The target is a C1q domain-containing protein from oysters (Ostreidae), possibly a single domain of it.

Target sequence: MRAAVFVTLLLPLCCWSYHYKAISTPVAFHACLTTNGNSLGRLHVLPFDRVITDTWEGYIRHSGSYRIPVTGVYVITWVTPVVGNIPLELVINGQQRGRTAPASPKGEGKSQTTTGVAVLFLYGRDVVSIRTHPDFHPVGFIANNKWQDSCLSLWRI

Starting minibinder: SEEEYDKMIKFFMKYIEKAEKITAEEFDDLEKEFLKDAQEVYNSLEDEEDKEQFKEEEKMLRKSMKDYVEYKSQ

Backbone model:
């Protein structure tokens, strides 16, 4: 009887703590590439390992992905200055949900900032990443220097 | 400086364009030309931090070009 009462009381308290955090703590994430080089091929996940803001500690460094903590509507931005032809895609649970490419993908002219924005309804535990395009082998590099950061940001509205 | 940045970007874009047009057989000659031009750009930079950044970007582009040319040859 005491063990059953104990278990019953613990379950409501755990649900209440999660609910309270969900309404009181904004979900916000902002991270950029480090200066370490990337070996880019097709389907290469970008490692935003220089984490600036991560209020729910959702970023998974070794996979380069963010796990959504709370169901809701999210704004996701990826801003990636590139030198060359490096098409990118936003991926949610292994499925692409947005794509960017330089305006002059054949390497004409100067470096170009590619910017993607998505506004999506996401569920808790959904996994978000940015990766290179599955069908285009990139040539060039993503700039990350004293002039330009390459960053992924998301927040729940 | 703005002039140094422009010189670096022009160098990078020159070789990206060349890599798109060549075969894997031609890559060794391209790489020799690339390294020679890269040394000239490196020597023209004044700031040590800029030199270190260029050195890293040069290595990244060289690997990217090699991988791209090898991919095309399949």
């Amino acid at each position: 009887m005491r063990a059953a009462v104990f278990v019953t009381l613990l379950l409501p308290l755990c649900c209440w703590s999660y609910h309270y955090k969900a309404i009181s703590t904004p979900v916000a994430f902002h991270a950029c590439l480090t200066t370490n080089g990337n070996s880019l091929g097709r389907l290469h996940v970008l490692p935003f390992d220089r984490v600036i803001t991560d209020t729910w500690e959702g970023y998974i460094r070794h996979s380069g992905s963010y796990r959504i903590p709370v169901t809701g509507v999210y704004v996701i931005t990826w801003v990636t200055p590139v030198v060359g032809n490096i098409p990118l895609e936003l991926v949610i649970n292994g499925q692409q949900r947005g794509r960017t490419a330089p305006a002059s993908p054949k390497g004409e002219g100067k470096s170009q900032t590619t910017t993607g924005v998505a506004v999506l309804f996401l569920y808790g535990r959904d996994v978000v990443s940015i990766r290179t395009h599955p069908d285009f082998h990139p040539v060039g590099f993503i700039a990350n220097n004293k002039w330009q950061d390459s960053c992924l940001s998301l927040w729940r509205i | 400086s703005e002039e140094e940045y422009d010189k670096m970007i022009k160098f990078f874009m020159k070789y990206i364009e060349k890599a798109e047009k060549i075969t894997a057989e031609e890559f060794d000659d391209l790489e020799k030309e690339f390294l020679k031009d890269a040394q000239e750009v490196y020597n023209s930079l004044e700031d040590e931090e800029d030199k270190e950044q260029f050195k890293e970007e040069e290595k990244m582009l060289r690997k990217s070009m090699k991988d791209y040319v090898e991919y095309k040859s399949q």

Every structure and every effect on binding described here comes from computation, not from measurement.

The first step makes two mutations in the binder's third helix, Asp50Glu and Glu70Lys. Asp50 forms a salt bridge with the target's Lys146, while Glu70 has no steady contact. The variant is a keeper, predicted to bind the target better. Glu50 trades the salt bridge for a hydrogen bond and packing with target Trp147, and Lys70 stays out of contact. Glutamate's extra methylene plausibly supplies the reach, though neither mutation is tested alone. Both carry forward into the incumbent, the best design so far.

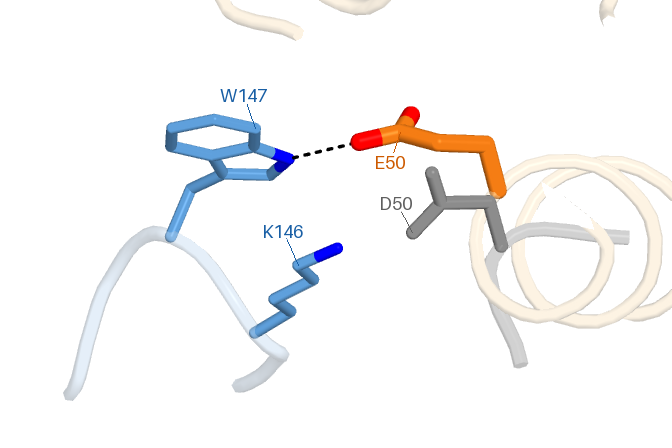
Asp50Glu beside target Lys146 and Trp147, with the old side chain gray, the new one orange and target residues blue. Throughout, dashed lines are the polar contacts of just the one model drawn; the description keeps to bonds found in a majority of the models.

Next come Gln53Glu and Asp67Phe. The binder's Gln53 rests against target Asn145, and Asp67 grazes target His137. With these in place, the binder appears to fall far short of the incumbent. No reliable bound arrangement emerges, so either the added charge or the bulky ring could be responsible.

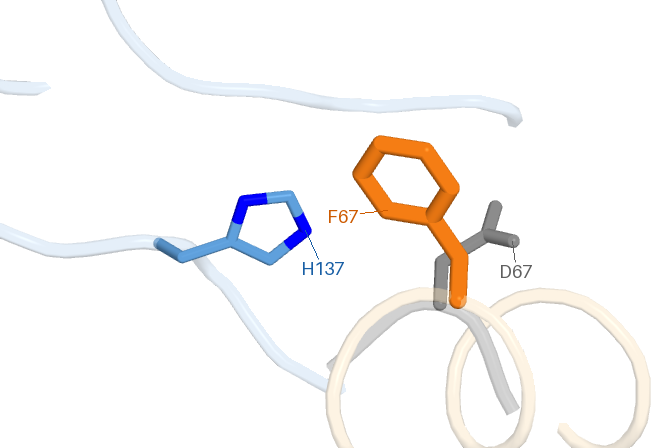
Asp67Phe near target His137, overlaid on the incumbent's pose.

Glu50His and Asp67Glu alter the binder's hydrogen-bonding partner for target Trp147 and its light contact with target His137. From what the model says, the pair likely diminishes binding sharply. The complex is too uncertain to read. A rigid imidazole may be unable to mimic glutamate, but position 67 remains a suspect too.

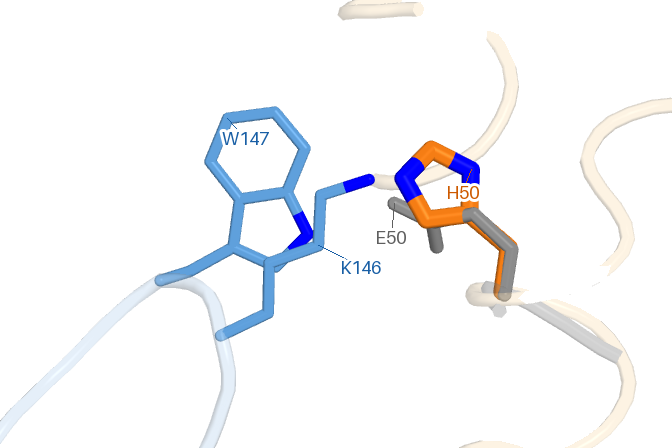
Glu50His with target Lys146 and Trp147, overlaid on the incumbent's pose.

The following step tries Glu20Gln and Asn43Asp. Glu20, in the binder's first helix, brushes target Asn85 and Val139, while Asn43, in the second, makes no steady contact. The predicted effect on binding is about neutral. Gln20 leans on Val139 and Asp43 stays unengaged, suggesting that charge matters little at these positions. The incumbent stands.

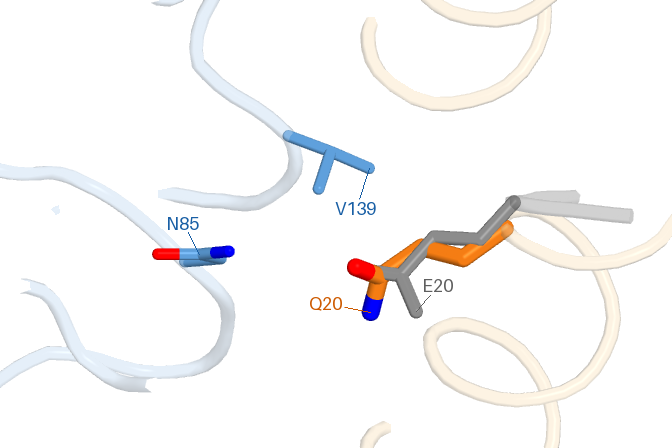
Glu20Gln beside target Asn85 and Val139.

Lys10Gly and Leu61Val shrink two binder side chains. Lys10, in the first helix, lies against target Gly109, and Leu61, in the third, only skims target Gly140. Upon these mutations, the complex is predicted to form much more readily. Val61 packs against target Phe141, while Gly10 hardly reaches Gly109. Elsewhere, binder Glu20 gains a hydrogen bond to target Asn85, Glu17 meets target Lys106 and Tyr5 settles against target Asn145, although a few other contacts lapse. Smaller side chains may let the helices seat better, but the credit cannot be divided. Both mutations join the incumbent.

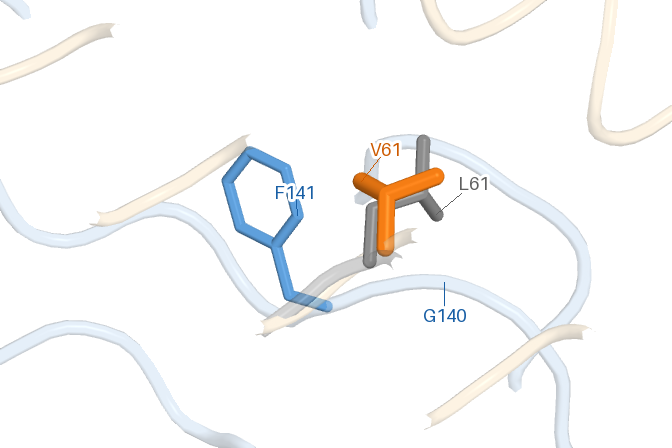
Leu61Val beside target Gly140 and Phe141.

Tyr5Gln is then paired with Glu17Phe. The binder's Tyr5 hydrogen-bonds to target Asn145 and Gln148 and packs against both, as well as Trp147; Glu17 touches target Lys106. The modelled interaction loses much of its strength against the incumbent. Phe17 still meets Lys106, but Gln5 retains only Trp147, and binder Glu50 loses its hydrogen bond to that residue. Tyrosine's broad ring and hydroxyl probably help organize this whole patch.

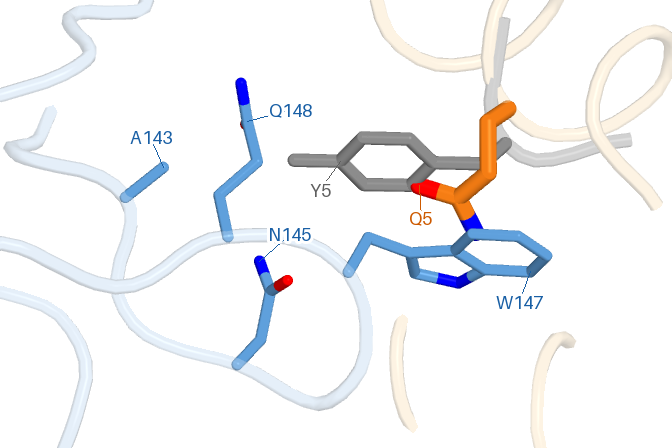
Tyr5Gln among target Asn145, Trp147 and Gln148.

Ile16His and Asp67Thr follow. The binder's Ile16 nestles among target Val83, Gly84 and Val139, and Asp67 sits at the fringe of target His137. This variant is one to drop, with far worse predicted binding. It finds no dependable placement. A polar ring probably suits the valine patch poorly, although this is also the third large loss involving Asp67, which its faint contact does not explain.

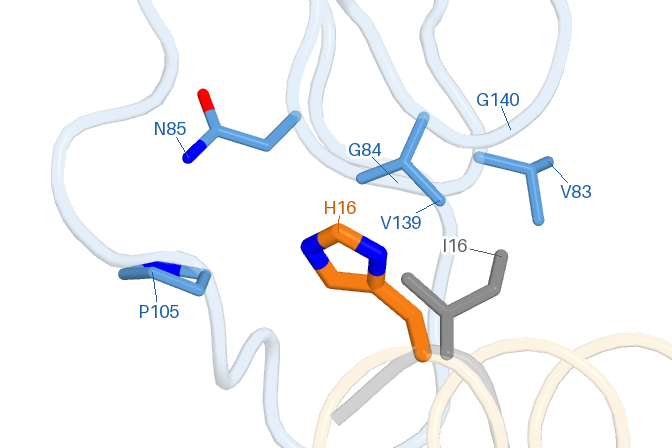
Ile16His near target Val83, Gly84 and Val139, overlaid on the incumbent's pose.

The next step combines Ile9Asn with Met60Leu. The binder's Ile9 contacts target Val83, Lys110 and Ser111, while Met60 lies along target Asn36 and Asn38. With both in place, the binder appears to underperform the incumbent by a wide margin. Its position on the target becomes uncertain. Asparagine may be too polar for Val83, or branched leucine may fit less well than flexible methionine.

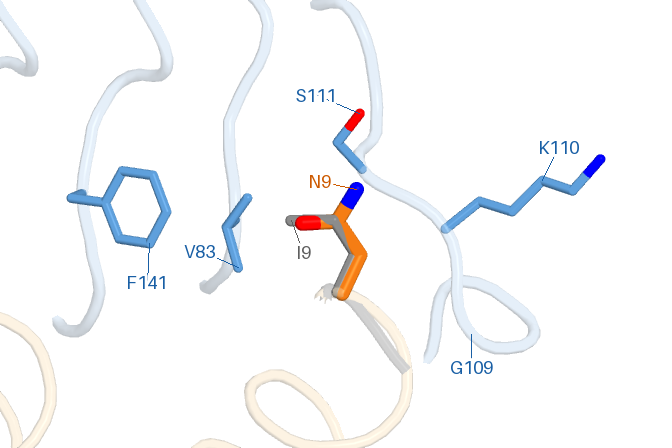
Ile9Asn near target Val83, Lys110 and Ser111, overlaid on the incumbent's pose.

Ile9Thr changes the same contact with target Val83, Lys110 and Ser111, this time alongside Glu49Gln, at a binder residue salt-bridged to target Lys146. According to the model, the pair likely has little effect on binding, and the incumbent stays. Thr9 keeps only Val83, and Gln49 just brushes Lys146. Unlike asparagine, threonine preserves isoleucine's beta branch and a methyl group, which may suffice. The salt bridge looks dispensable.

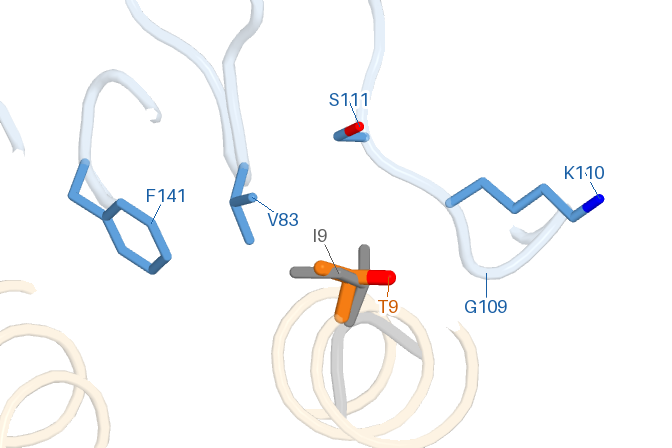
Ile9Thr beside target Val83, Lys110 and Ser111.

Tyr5Leu and Met13Asn both fall in the binder's first helix, where Tyr5 engages target Asn145, Trp147 and Gln148 and Met13 covers target Val83 and Gly84. Their computed effect on binding is strongly detrimental. No trustworthy complex results. Leucine cannot make tyrosine's hydrogen bonds, and asparagine lacks methionine's nonpolar length, so both may contribute.

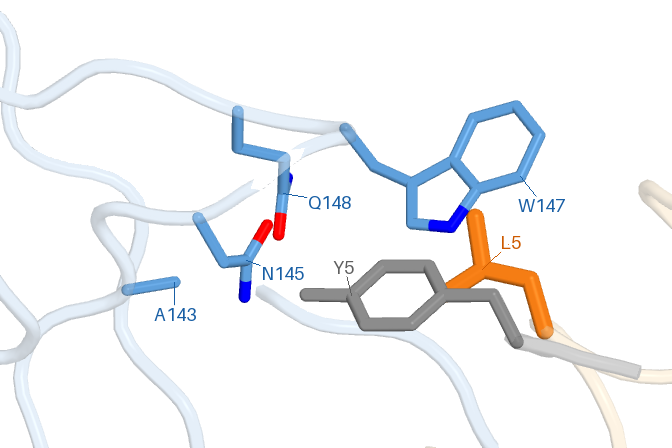
Tyr5Leu near target Asn145, Trp147 and Gln148, overlaid on the incumbent's pose.

Glu50Asn comes with Lys63Arg. The binder's Glu50 both hydrogen-bonds to and presses against target Trp147, while Lys63 grazes target Ser39. Upon this change, the complex is expected to form less readily. Asn50 keeps the hydrogen bond but not the packing, Arg63 has no steady partner, and binder Phe12 slips off target Phe141. Asparagine is short, like the original aspartate, which supports the idea that position 50 benefits from glutamate's length.

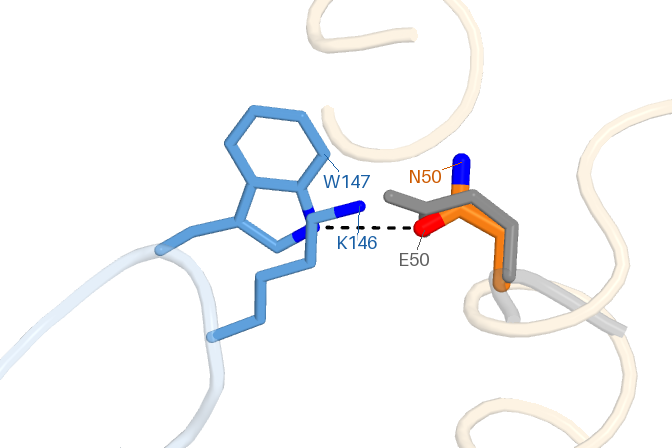
Glu50Asn beside target Lys146 and Trp147.

Another step joins Tyr5Arg to Met13Asn, replacing the binder's contacts with target Asn145, Trp147 and Gln148 and with target Val83 and Gly84. The predicted interaction is far weaker than the incumbent's. Asn13 hydrogen-bonds to the Gly84 backbone, but Arg5 holds nothing steadily, and binder Glu2 and Glu50 lose, respectively, their packing and hydrogen bond with Trp147. One new polar contact apparently cannot offset those losses.

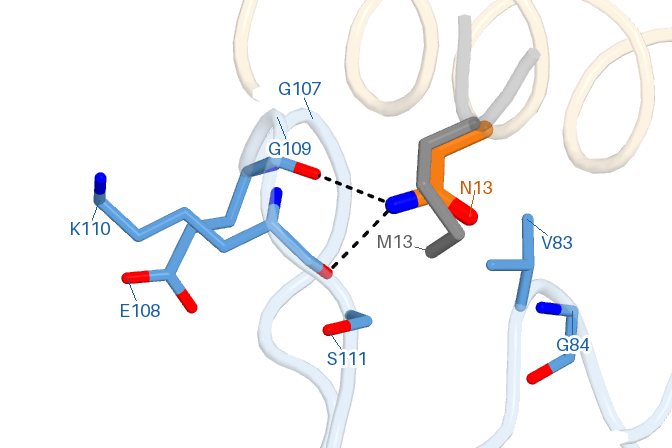
Met13Asn near target Val83, Gly84 and Gly109.

Tyr5Thr and Glu20Lys are next. Binder Tyr5 spans target Asn145, Trp147 and Gln148, while Glu20 hydrogen-bonds to target Asn85 and touches Val139. The variant is a discard, predicted to bind far worse. The model cannot place it with confidence. Threonine's hydroxyl likely sits too near the backbone to replace tyrosine's, and the charge reversal may add to the cost.

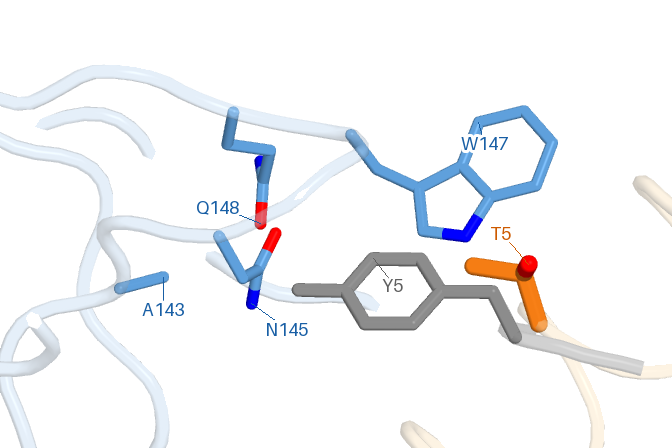
Tyr5Thr near target Asn145, Trp147 and Gln148, overlaid on the incumbent's pose.

Tyr5Leu returns with Gln53Leu, so two binder residues that touch target Asn145 change together. With these in place, the binder appears to trail the incumbent badly. Again the bound arrangement is unresolved. Two leucines plausibly offer little to a polar amide, and Tyr5Leu has now fared poorly with two different partners.

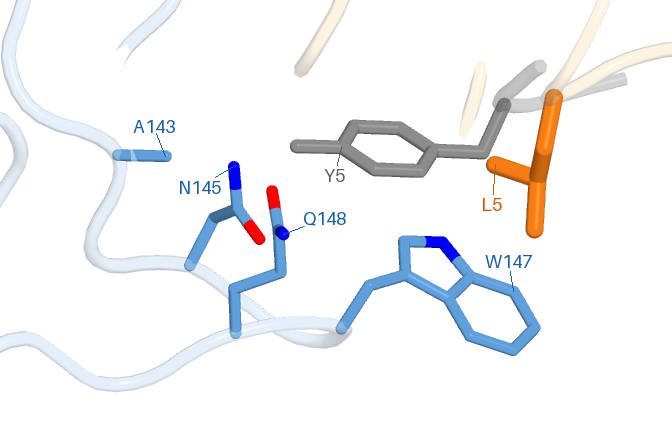
Tyr5Leu by target Asn145, Trp147 and Gln148, overlaid on the incumbent's pose.

Lys63Asn and Tyr71Asn lie late in the binder's third helix, where Lys63 skims target Ser39 and Tyr71 rests on target His137. The model suggests that they leave binding about unchanged, so neither is kept. Asn63 has no steady contact, while Asn71 still meets His137 and hydrogen-bonds through its backbone to target Arg42. This edge seems not to need an aromatic ring at position 71.

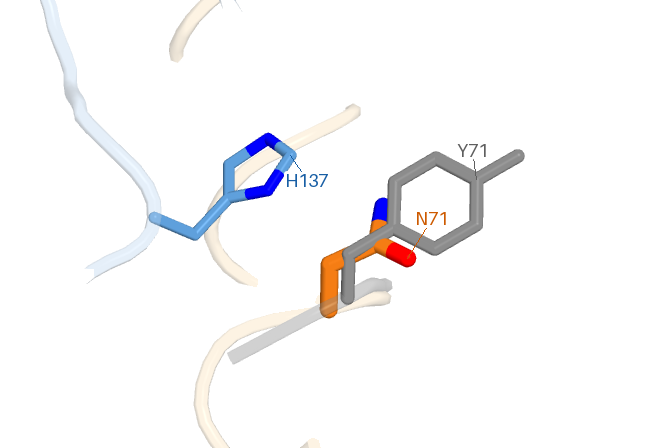
Tyr71Asn beside target His137.

Met13Gln and Glu17Asp change binder residues that contact target Val83 and Gly84, and target Lys106, respectively. The predicted effect on binding is roughly neutral, and the incumbent remains. Gln13 hydrogen-bonds to the Gly84 backbone and lies against target Gly109, while Asp17 only brushes the Lys106 loop. Position 13 evidently tolerates a polar side chain, perhaps best when it approaches methionine's length.

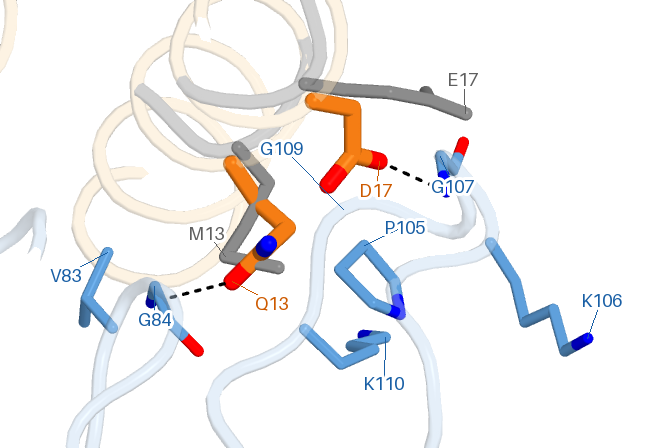
Met13Gln and Glu17Asp near target Val83, Gly84, Lys106 and Gly109.

Ser1Glu is tested with Phe12Met. The binder's terminal Ser1 scarcely reaches target Trp147, and Phe12 packs against target Phe141. Upon these mutations, the modelled complex forms less readily. Glu1 gains a salt bridge to target Lys146 and contact with Trp147, and Met12 still meets Phe141, but binder Glu50 loses its hydrogen bond to Trp147. That loss, or the missing aromatic pairing, may outweigh the new contacts.

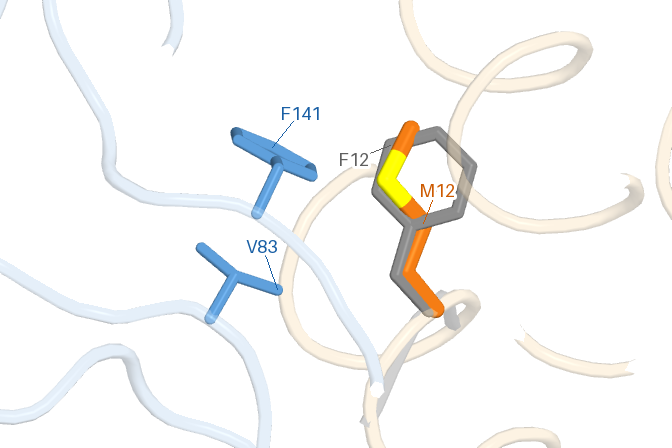
Phe12Met beside target Val83 and Phe141.

Glu2Asp and Tyr5Arg alter two binder residues that lean on target Trp147, with Tyr5 also hydrogen-bonding to target Asn145 and Gln148. The variant's predicted interaction loses strength against the incumbent. Neither new side chain holds a steady contact, and binder Gln53 leaves Asn145. The loss is milder than when Tyr5Arg accompanies Met13Asn, hinting that Asn13 carries its own cost.

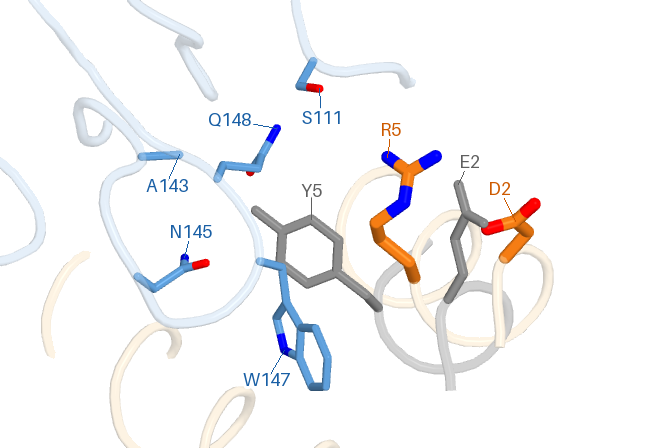
Tyr5Arg and Glu2Asp near target Asn145, Trp147 and Gln148.

The best design overall carries Lys10Gly, Asp50Glu, Leu61Val and Glu70Lys. It is predicted to bind far better than the starting design, through a confidently modelled interface.

Final sequence: SEEEYDKMIGFFMKYIEKAEKITAEEFDDLEKEFLKDAQEVYNSLEDEEEKEQFKEEEKMVRKSMKDYVKYKSQ

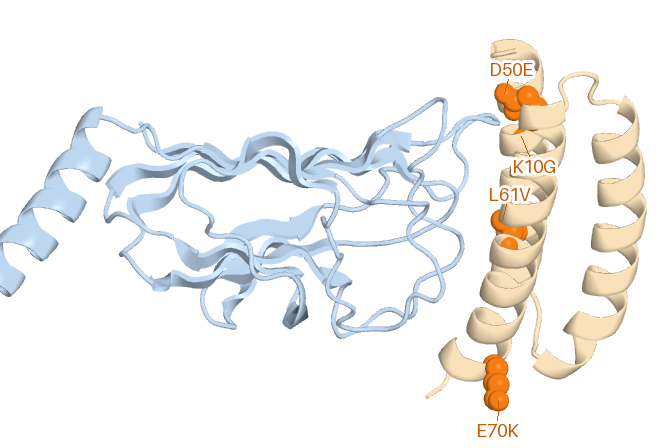
The final complex, with the target pale blue, the binder pale orange and side chains that differ from the start as orange spheres.

The predictions favor a binder whose first and third helices cover the target's loops with a mix of packing and hydrogen bonds. At target Asn145, Trp147 and Gln148, they favor tyrosine at binder position 5, where every replacement accompanies a loss, supported by glutamate at 50 and glutamine at 53. Across target Val83, Val139 and Phe141, they favor Ile16, aromatic Phe12, a beta-branched residue at 9, methionine or glutamine at 13, and compact Val61 together with Gly10. Binder Glu57 and Ser64 add hydrogen bonds but are never varied.

Positions 20, 49, 63 and 71 accept some substitutions, and salt bridges to target Lys146 appear to offer little. The predictions argue against shortening Glu50, placing asparagine at 9 or 13 or histidine at 16, and changing Met60 or Asp67, with the caution that each of these is seen only alongside a second mutation.